The starting design is a 72-residue minibinder that sets a strand, nearby loops and its second helix against the strands and loops of its target, a LytTR family DNA-binding domain-containing protein from Lunatimonas. All structures and outcomes here are computed, not measured.

Target sequence: MKAESHIVLTQGNVYRRFFFNDLIFVKVTGYVLTCWLEGGEKYSLCRSLKCFKKSLPSEFIQINRSEIIHFEKILKFNKKSRVITLADQSKHKVSVRQIPVVLEAFRTKSYFA

Starting binder: QIEGYDYTYEIEKDDDGNTYVNARIRKKGKRPKNVNLQDAEFNKMSRKELDEMARKAIKTVIKIYAEDDEQQ

Backbone model:
């Protein structure tokens, strides 16, 4: 089976394609889910994080109750402060509950020196 | 008007009959932005519930845009 490289979202009569490699992270604030994309673009929709996560491939990891990030776009993770720095230089706090999930992703999906 | 932004919105149906919010968000000196918000749950809401949800969602989008303005 082939893994998909994108999703298409429809809102009203508009079809919009989002490539997973362009998606840096998503965050829910109130009723609004916002996608941060490469190049500084943002796209907002009404969607729960739980529902939206089902459309994302395994490269995306939930790090707290409101945020999902693209693992391969992590530049730095400080496990003492629980802060992730992403490729766009944004900083994101990992909840204590999600620390083991982030550490496991590093162990299974990374090349160590 | 929030953070210097104005907005208008309409509650509309797409060609399949599904309800969505068509919003336009403006701030002087910036390009207007169109935001269409849709969820299957909107089909189950009363007009009162839709108006309340739309206003809250649009204000949240505006706060996100305002925070990005501060970082530039």
């Amino acid at each position: 089976m082939k893994a998909e490289s994108h999703i298409v979202l429809t809102q009203g009569n508009v079809y919009r394609r989002f490539f997973f490699n362009d998606l840096i992270f998503v965050k829910v604030t109130g009723y609004v889910l916002t996608c941060w994309l490469e190049g500084g673009e943002k796209y907002s929709l009404c969607r729960s994080l739980k529902c939206f996560k089902k459309s994302l491939p395994s490269e995306f990891i939930q790090i707290n109750r409101s945020e999902i990030i693209h693992f391969e776009k992590i530049l730095k993770f400080n496990k003492k402060s629980r802060v992730i720095t992403l490729a766009d230089q944004s900083k994101h706090k990992v909840s204590v509950r999600q620390i083991p999930v982030v550490l496991e992703a590093f162990r299974t999906k990374s090349y160590f020196a | 008007q929030i953070e210097g932004y104005d907005y208008t919105y309409e509650i509309e149906k797409d060609d399949d009959g599904n309800t969505y919010v068509n919003a336009r968000i403006r701030k002087k000196g910036k390009r207007p932005k169109n935001v269409n918000l849709q969820d299957a749950e909107f089909n189950k809401m009363s007009r009162k519930e839709l108006d309340e949800m739309a206003r809250k969602a649009i204000k949240t989008v505006i706060k996100i845009y305002a925070e990005d303005d501060e970082q530039q």

Residues belong to the binder unless marked as the target's. D14, D15, Y20, N36 and Q38 gather around target Q11, G12 and N13, while L37 rests on target L45 and C46. Along the second helix, M53 and K56 meet target Y31, T60 and V61 cover target V32, I64 meets target W36, and D68 pairs with target K42. Each candidate is made from, and compared with, the best design so far, called the incumbent. Substitutions carry forward only when their candidate takes over.

D15 hydrogen-bonds through the backbone to target N13, and V35 grazes target S44. Is predicted binding gained or reduced with D15Q and V35N? Reduced. No reliable bound arrangement emerges, so the contacts cannot show which substitution is responsible.

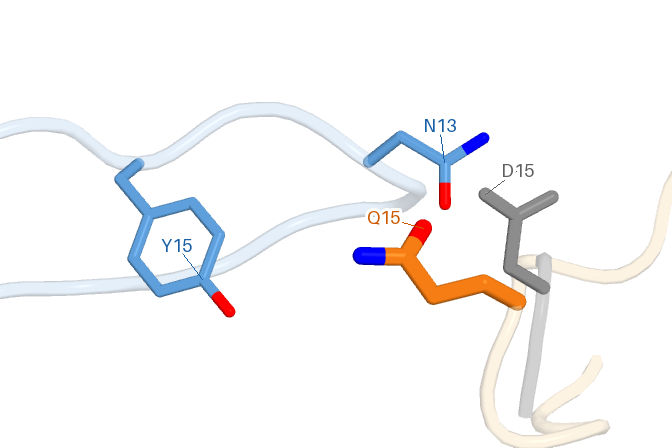
D15Q overlaid on the incumbent's pose, with the old side chain gray, the new one orange, and target N13 and Y15 blue. In every panel, a dashed line is a polar contact in that particular model; the text follows the consensus of the predictions, so the two can differ.

Loop residue Q38 hydrogen-bonds to the backbone of target G12, K56 leans on target Y31, and V35 and A57 only brush the target. How would V35T, Q38K, K56Y and A57F change the interaction? They would weaken it greatly, by prediction. The binder's placement becomes uncertain, and losing the glutamine's hydrogen bond is one possible cause.

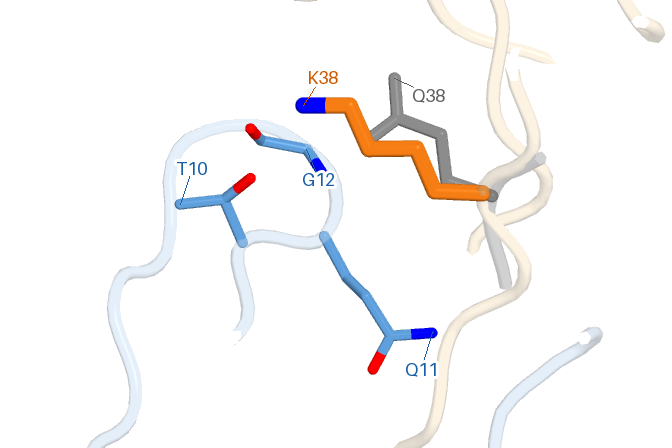
Q38K overlaid on the incumbent's pose near target T10, Q11 and G12.

L37 covers target L45 and C46, while Q38, K56 and D68 meet target Q11, Y31 and K42 respectively. Do L37A, Q38H, K56L and D68S compromise binding? Yes, predicted binding is badly compromised. There is no dependable pose, though alanine would offer less packing and serine cannot form a salt bridge.

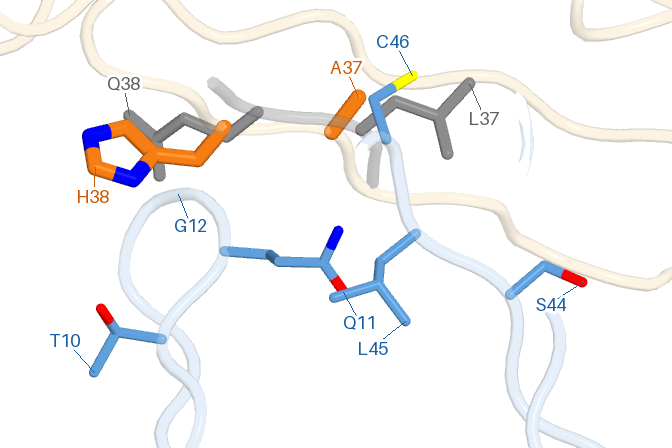
Q38H and L37A overlaid on the incumbent's pose near target Q11, G12, L45 and C46.

Say we engineer D15E and K56R into the binder, at its contacts with target N13 and Y31. Gain, loss, or no real change? A predicted loss. The pose is unresolved, but both charges are preserved, suggesting that side-chain shape matters at one position or both.

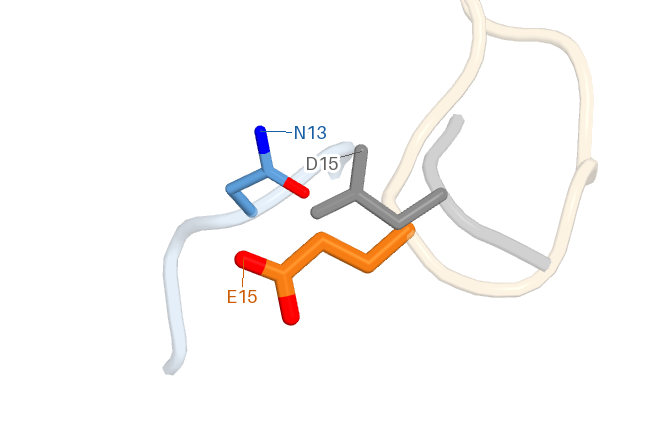
D15E beside target N13.

On the second helix, M53 touches target Y31 and I64 touches target W36. What is the binding outcome of M53K with I64D? Severely impaired binding is predicted. No convincing complex results, plausibly because charged groups are costly to bury where hydrophobic ones sat.

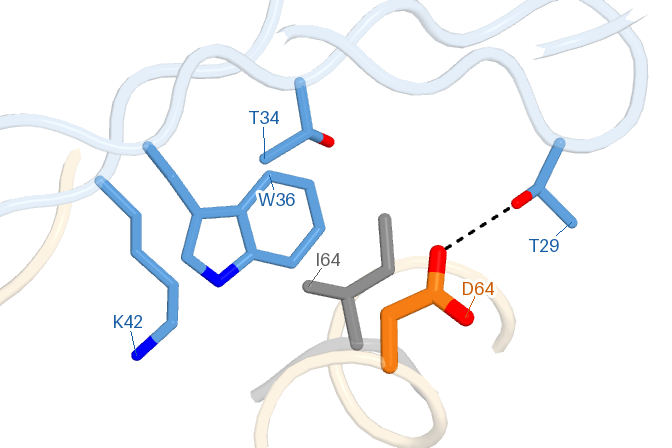
I64D among target T29, T34, W36 and K42.

Loop residue D39 skims target C46, and A40 in the first helix has no lasting target contact. Is predicted binding gained or reduced with D39T and A40P? Gained, and this candidate becomes the incumbent. T39 settles against target C46, and Q38 adds a backbone hydrogen bond to target Q11. P40 stays off the target but may stiffen the junction; the two effects cannot be separated.

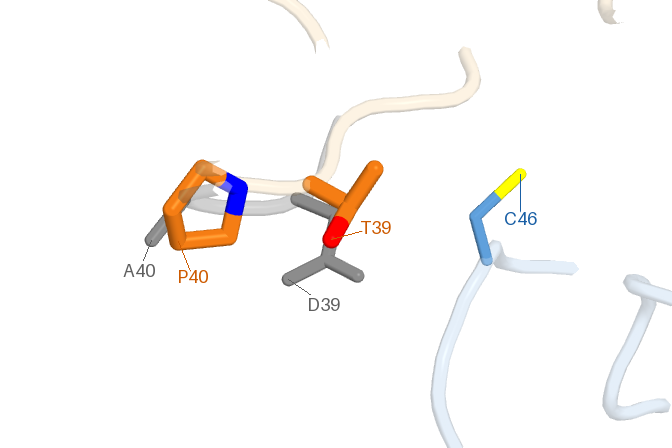
D39T and A40P with target C46.

D14 in the first strand lies against target G12, and M53 is next to target Y31. How would D14I and M53F change the interaction? They are expected to weaken it sharply. With no trustworthy pose, contacts offer no explanation.

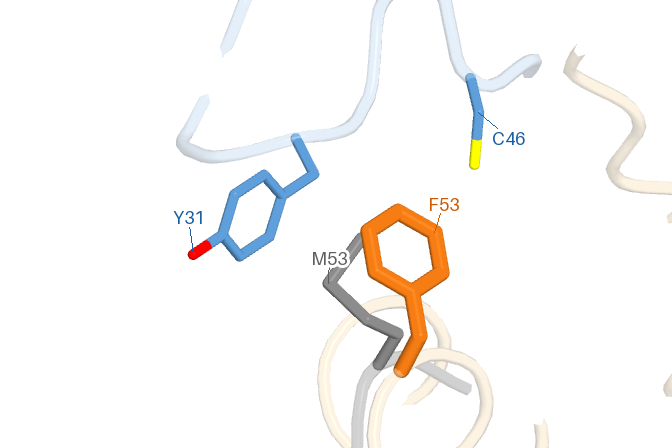
M53F with target Y31 and C46.

D15 hydrogen-bonds to target N13, and L37 rests on target L45 and C46. Do D15S and L37T compromise binding? Yes, modelled binding suffers. The binder cannot be placed reliably; these smaller side chains may fall short of their partners.

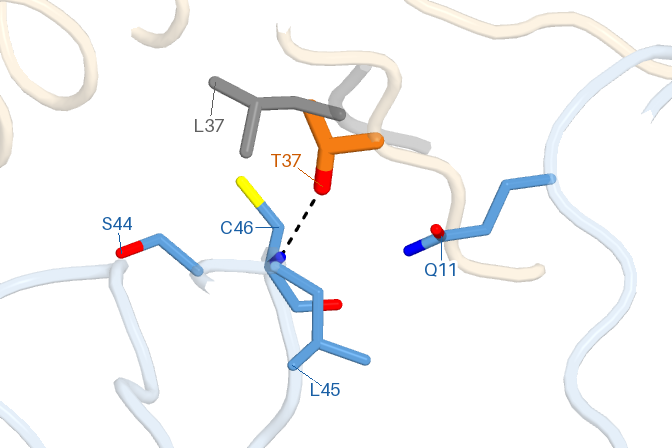
L37T with target Q11, S44, L45 and C46.

Say we put A57L into the second helix, where alanine scarcely reaches target V32. Gain, loss, or no real change? A predicted gain, and A57L is kept. Leucine contacts target Y31, V32 and C46, probably filling space that alanine leaves empty. Y65 replaces I64 against target K42, and T39 loses its contact with target C46.

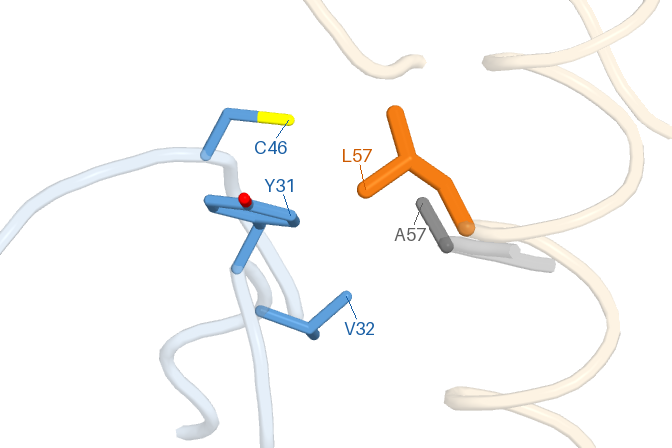
A57L with target Y31, V32 and C46.

M53 now only grazes target Y31, while Y7, A23 and D51 make no steady contact with the target. What is the outcome of Y7W, A23G, D51T and M53F? Improved binding is predicted, and all four carry forward. F53 lies against target Y31, and I64 gains target T29 and V32, though L57 loses target Y31 and V32 and N36 stops packing against target Q11. Aromatic pairing may help, but it is not isolated here. The earlier loss involving M53F may therefore reflect D14I or the different background.

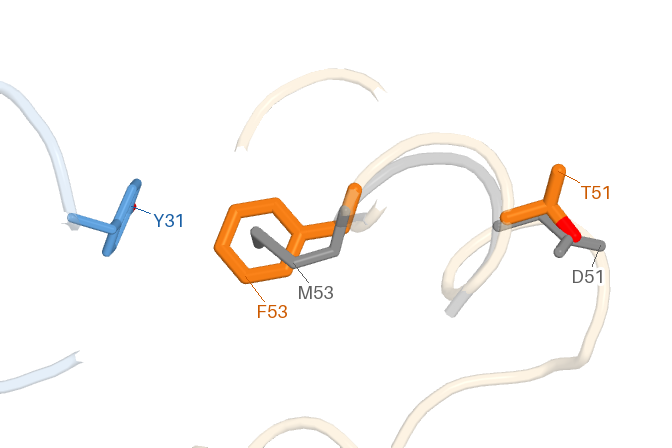
M53F and D51T with target Y31.

D15 still holds target N13, and L37 target L45 and C46. Is predicted binding gained or reduced with D15V and L37Y? Greatly reduced. V15 retains only the backbone hydrogen bond, and I64 loses target T34. Y37 keeps leucine's partners and adds a hydrogen bond to target S44, so extra contacts at one position need not mean a better design.

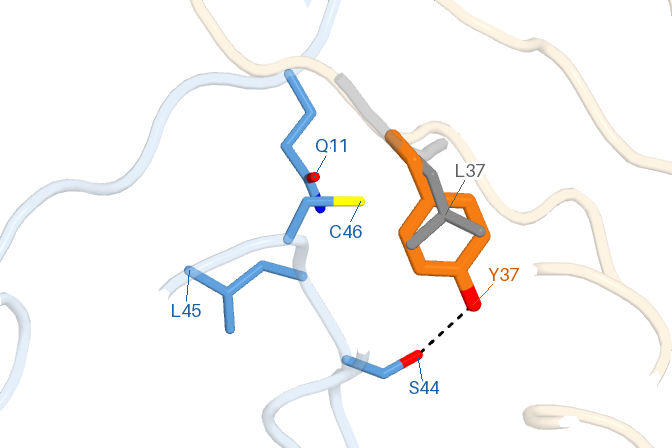
L37Y with target Q11, S44, L45 and C46.

D14, N36 and Q38 engage target Q11 and G12, and L57 touches target C46. How would D14E, N36L, Q38I and L57R change the interaction? They would weaken the modelled interaction severely. No clear pose remains. Isoleucine's side chain cannot hydrogen-bond, and arginine brings charge to a largely nonpolar patch, so either could contribute.

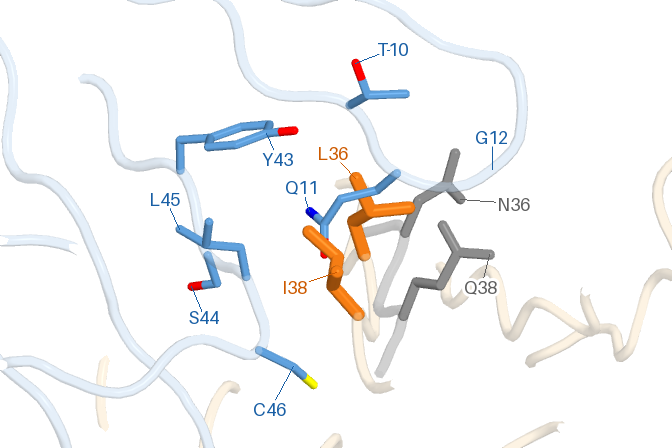
N36L and Q38I overlaid on the incumbent's pose near target Q11, G12, L45 and C46.

Does L37I alone, at the third strand's contact with target L45 and C46, compromise binding? Yes, predicted binding falls steeply. Isoleucine keeps only target C46, while D15 loses packing and a hydrogen bond with target N13, and Q38 its backbone bond to target Q11. The side chains are equal in size, so branching nearer the backbone probably unsettles the fit and the neighbouring loops.

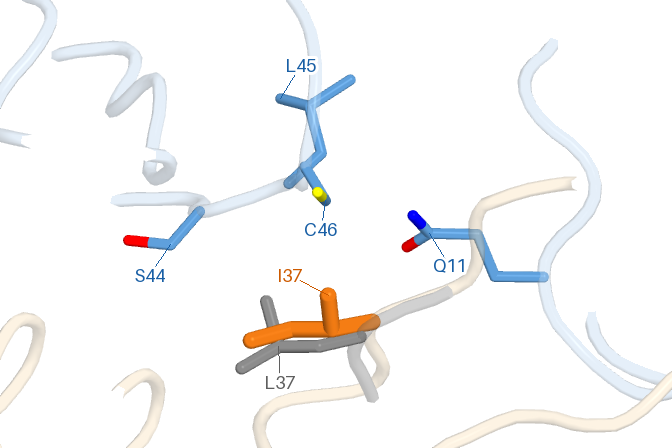
L37I with target Q11, S44, L45 and C46.

Say we introduce K30G, in a loop off the interface, and N36P, at a backbone hydrogen bond to target Q11. Gain, loss, or no real change? No real change is predicted, so the incumbent stays. P36 packs against target Q11 and preserves the bond, presumably through its carbonyl, since proline has no backbone NH.

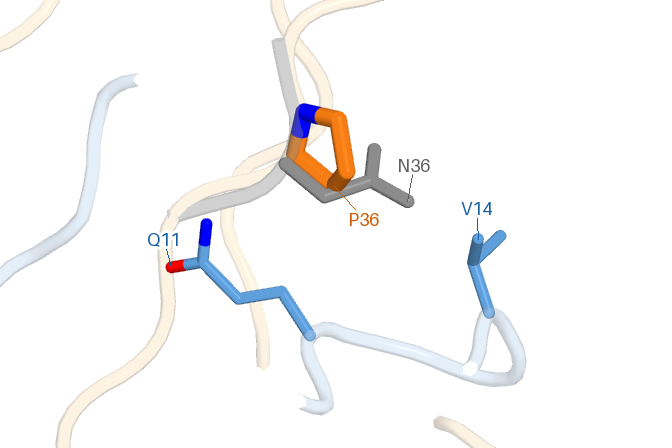
N36P with target Q11 and V14.

D15 bonds to target N13, and helix residue T60 sits on target T29 and V32. What is the outcome of D15N with T60L? Impaired binding is predicted. L60 keeps the same partners, but N15 retains only the backbone bond and packing with target N13. Losing aspartate's additional hydrogen bond may explain the decline.

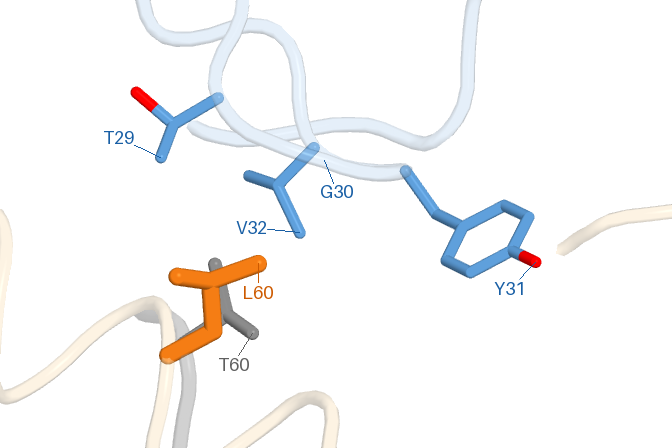
T60L with target T29, G30, Y31 and V32.

D68 forms a salt bridge with target K42. Is predicted binding gained or reduced with D68M? Reduced. Methionine lies against target W36 and K42, but that packing apparently cannot repay the loss of the charge pair.

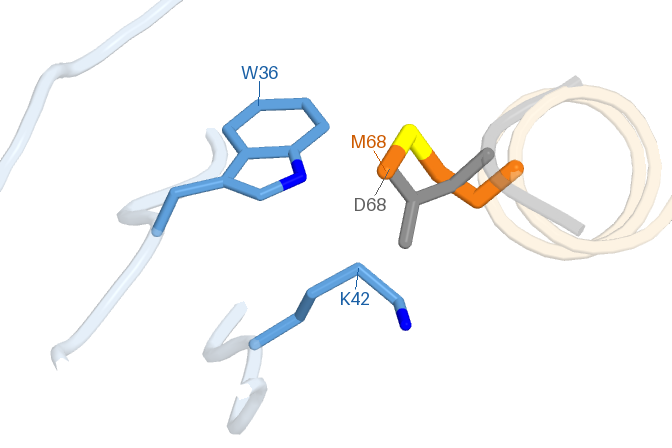
D68M with target W36 and K42.

L37 covers target L45 and C46, and Q38 hydrogen-bonds to target Q11 and G12. How would L37E and Q38E change the interaction? They are predicted to weaken it drastically. The pose is uncertain, but adjacent negative charges seem poor replacements for a hydrophobic contact and a hydrogen-bond donor.

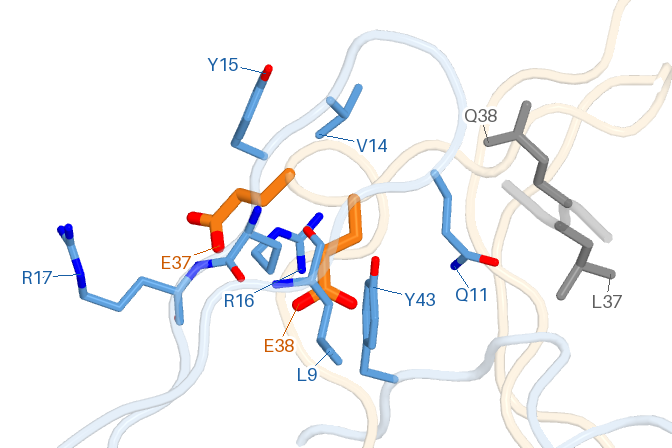
L37E and Q38E overlaid on the incumbent's pose, with target residues including Q11, V14, R16 and R17.

I64 now spans target T29, T34, V32 and W36, and L37 remains on target L45 and C46. Do L37N and I64F compromise binding? Yes, heavily, in the prediction. No secure placement is found. Asparagine may be too polar for its site, phenylalanine too bulky, or both.

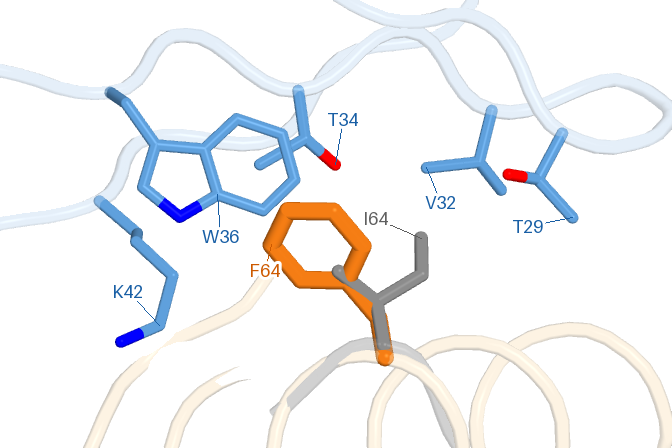
I64F overlaid on the incumbent's pose near target T29, V32, T34, W36 and K42.

Say we make N36L, at the backbone bond to target Q11, and K63Q, at a helix position without steady target contact. Gain, loss, or no real change? A predicted gain, and both are kept. L36 preserves the bond and packs against target Q11 and V14. That added nonpolar contact is the likely reason, although K63Q could contribute.

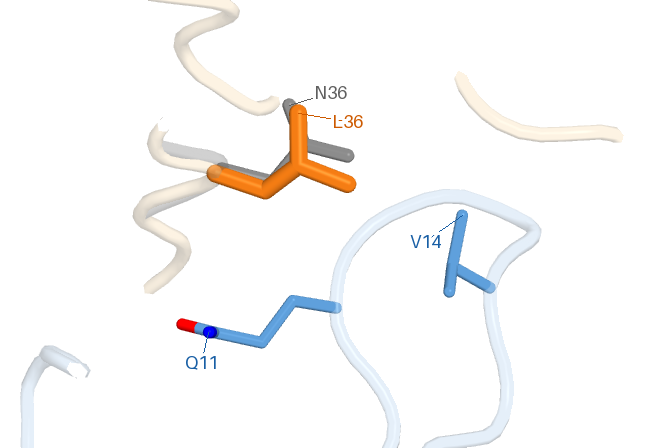
N36L with target Q11 and V14.

This last candidate is the best overall and is predicted to bind far better than the start. It carries Y7W, A23G, N36L, D39T, A40P, D51T, M53F, A57L and K63Q.

Final binder: QIEGYDWTYEIEKDDDGNTYVNGRIRKKGKRPKNVLLQTPEFNKMSRKELTEFARKLIKTVIQIYAEDDEQQ

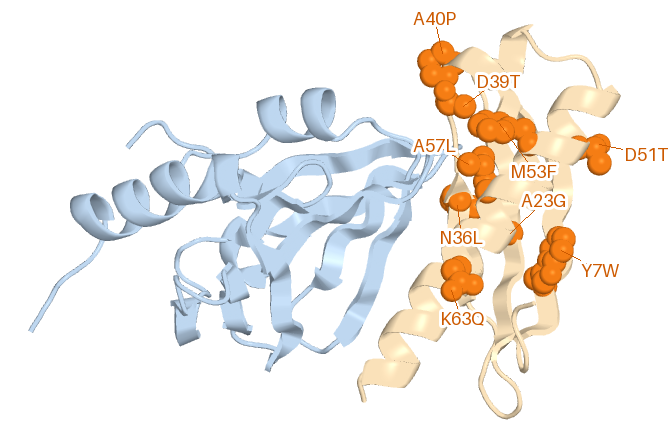
The final complex, with the target pale blue, the binder pale orange, and side chains that differ from the start as orange spheres.

Around target Q11, G12 and N13, the predictions favor hydrogen bonds from D15 and Q38, with D14 and Y20 packed alongside. Every candidate replacing D14, D15 or Q38 fares worse, although each has other substitutions too. Position 36 bonds through its backbone and allows more freedom, with leucine also reaching target V14. Position 37 calls for leucine against target S44, L45 and C46; even isoleucine is costly.

Along the second helix, the predictions favor a mostly hydrophobic face: F53 on target Y31, L57 on target C46, T60 and V61 over target V32, and I64 across target T29, T34 and W36. At its end, Y65 packs against target K42 and acidic D68 supplies the salt bridge. Single substitutions give the firmest support for L37, L57 and D68. The predictions argue against reshaping L37 or removing the charge at 68 and, less directly, against putting charges at 37, 53, 57 or 64.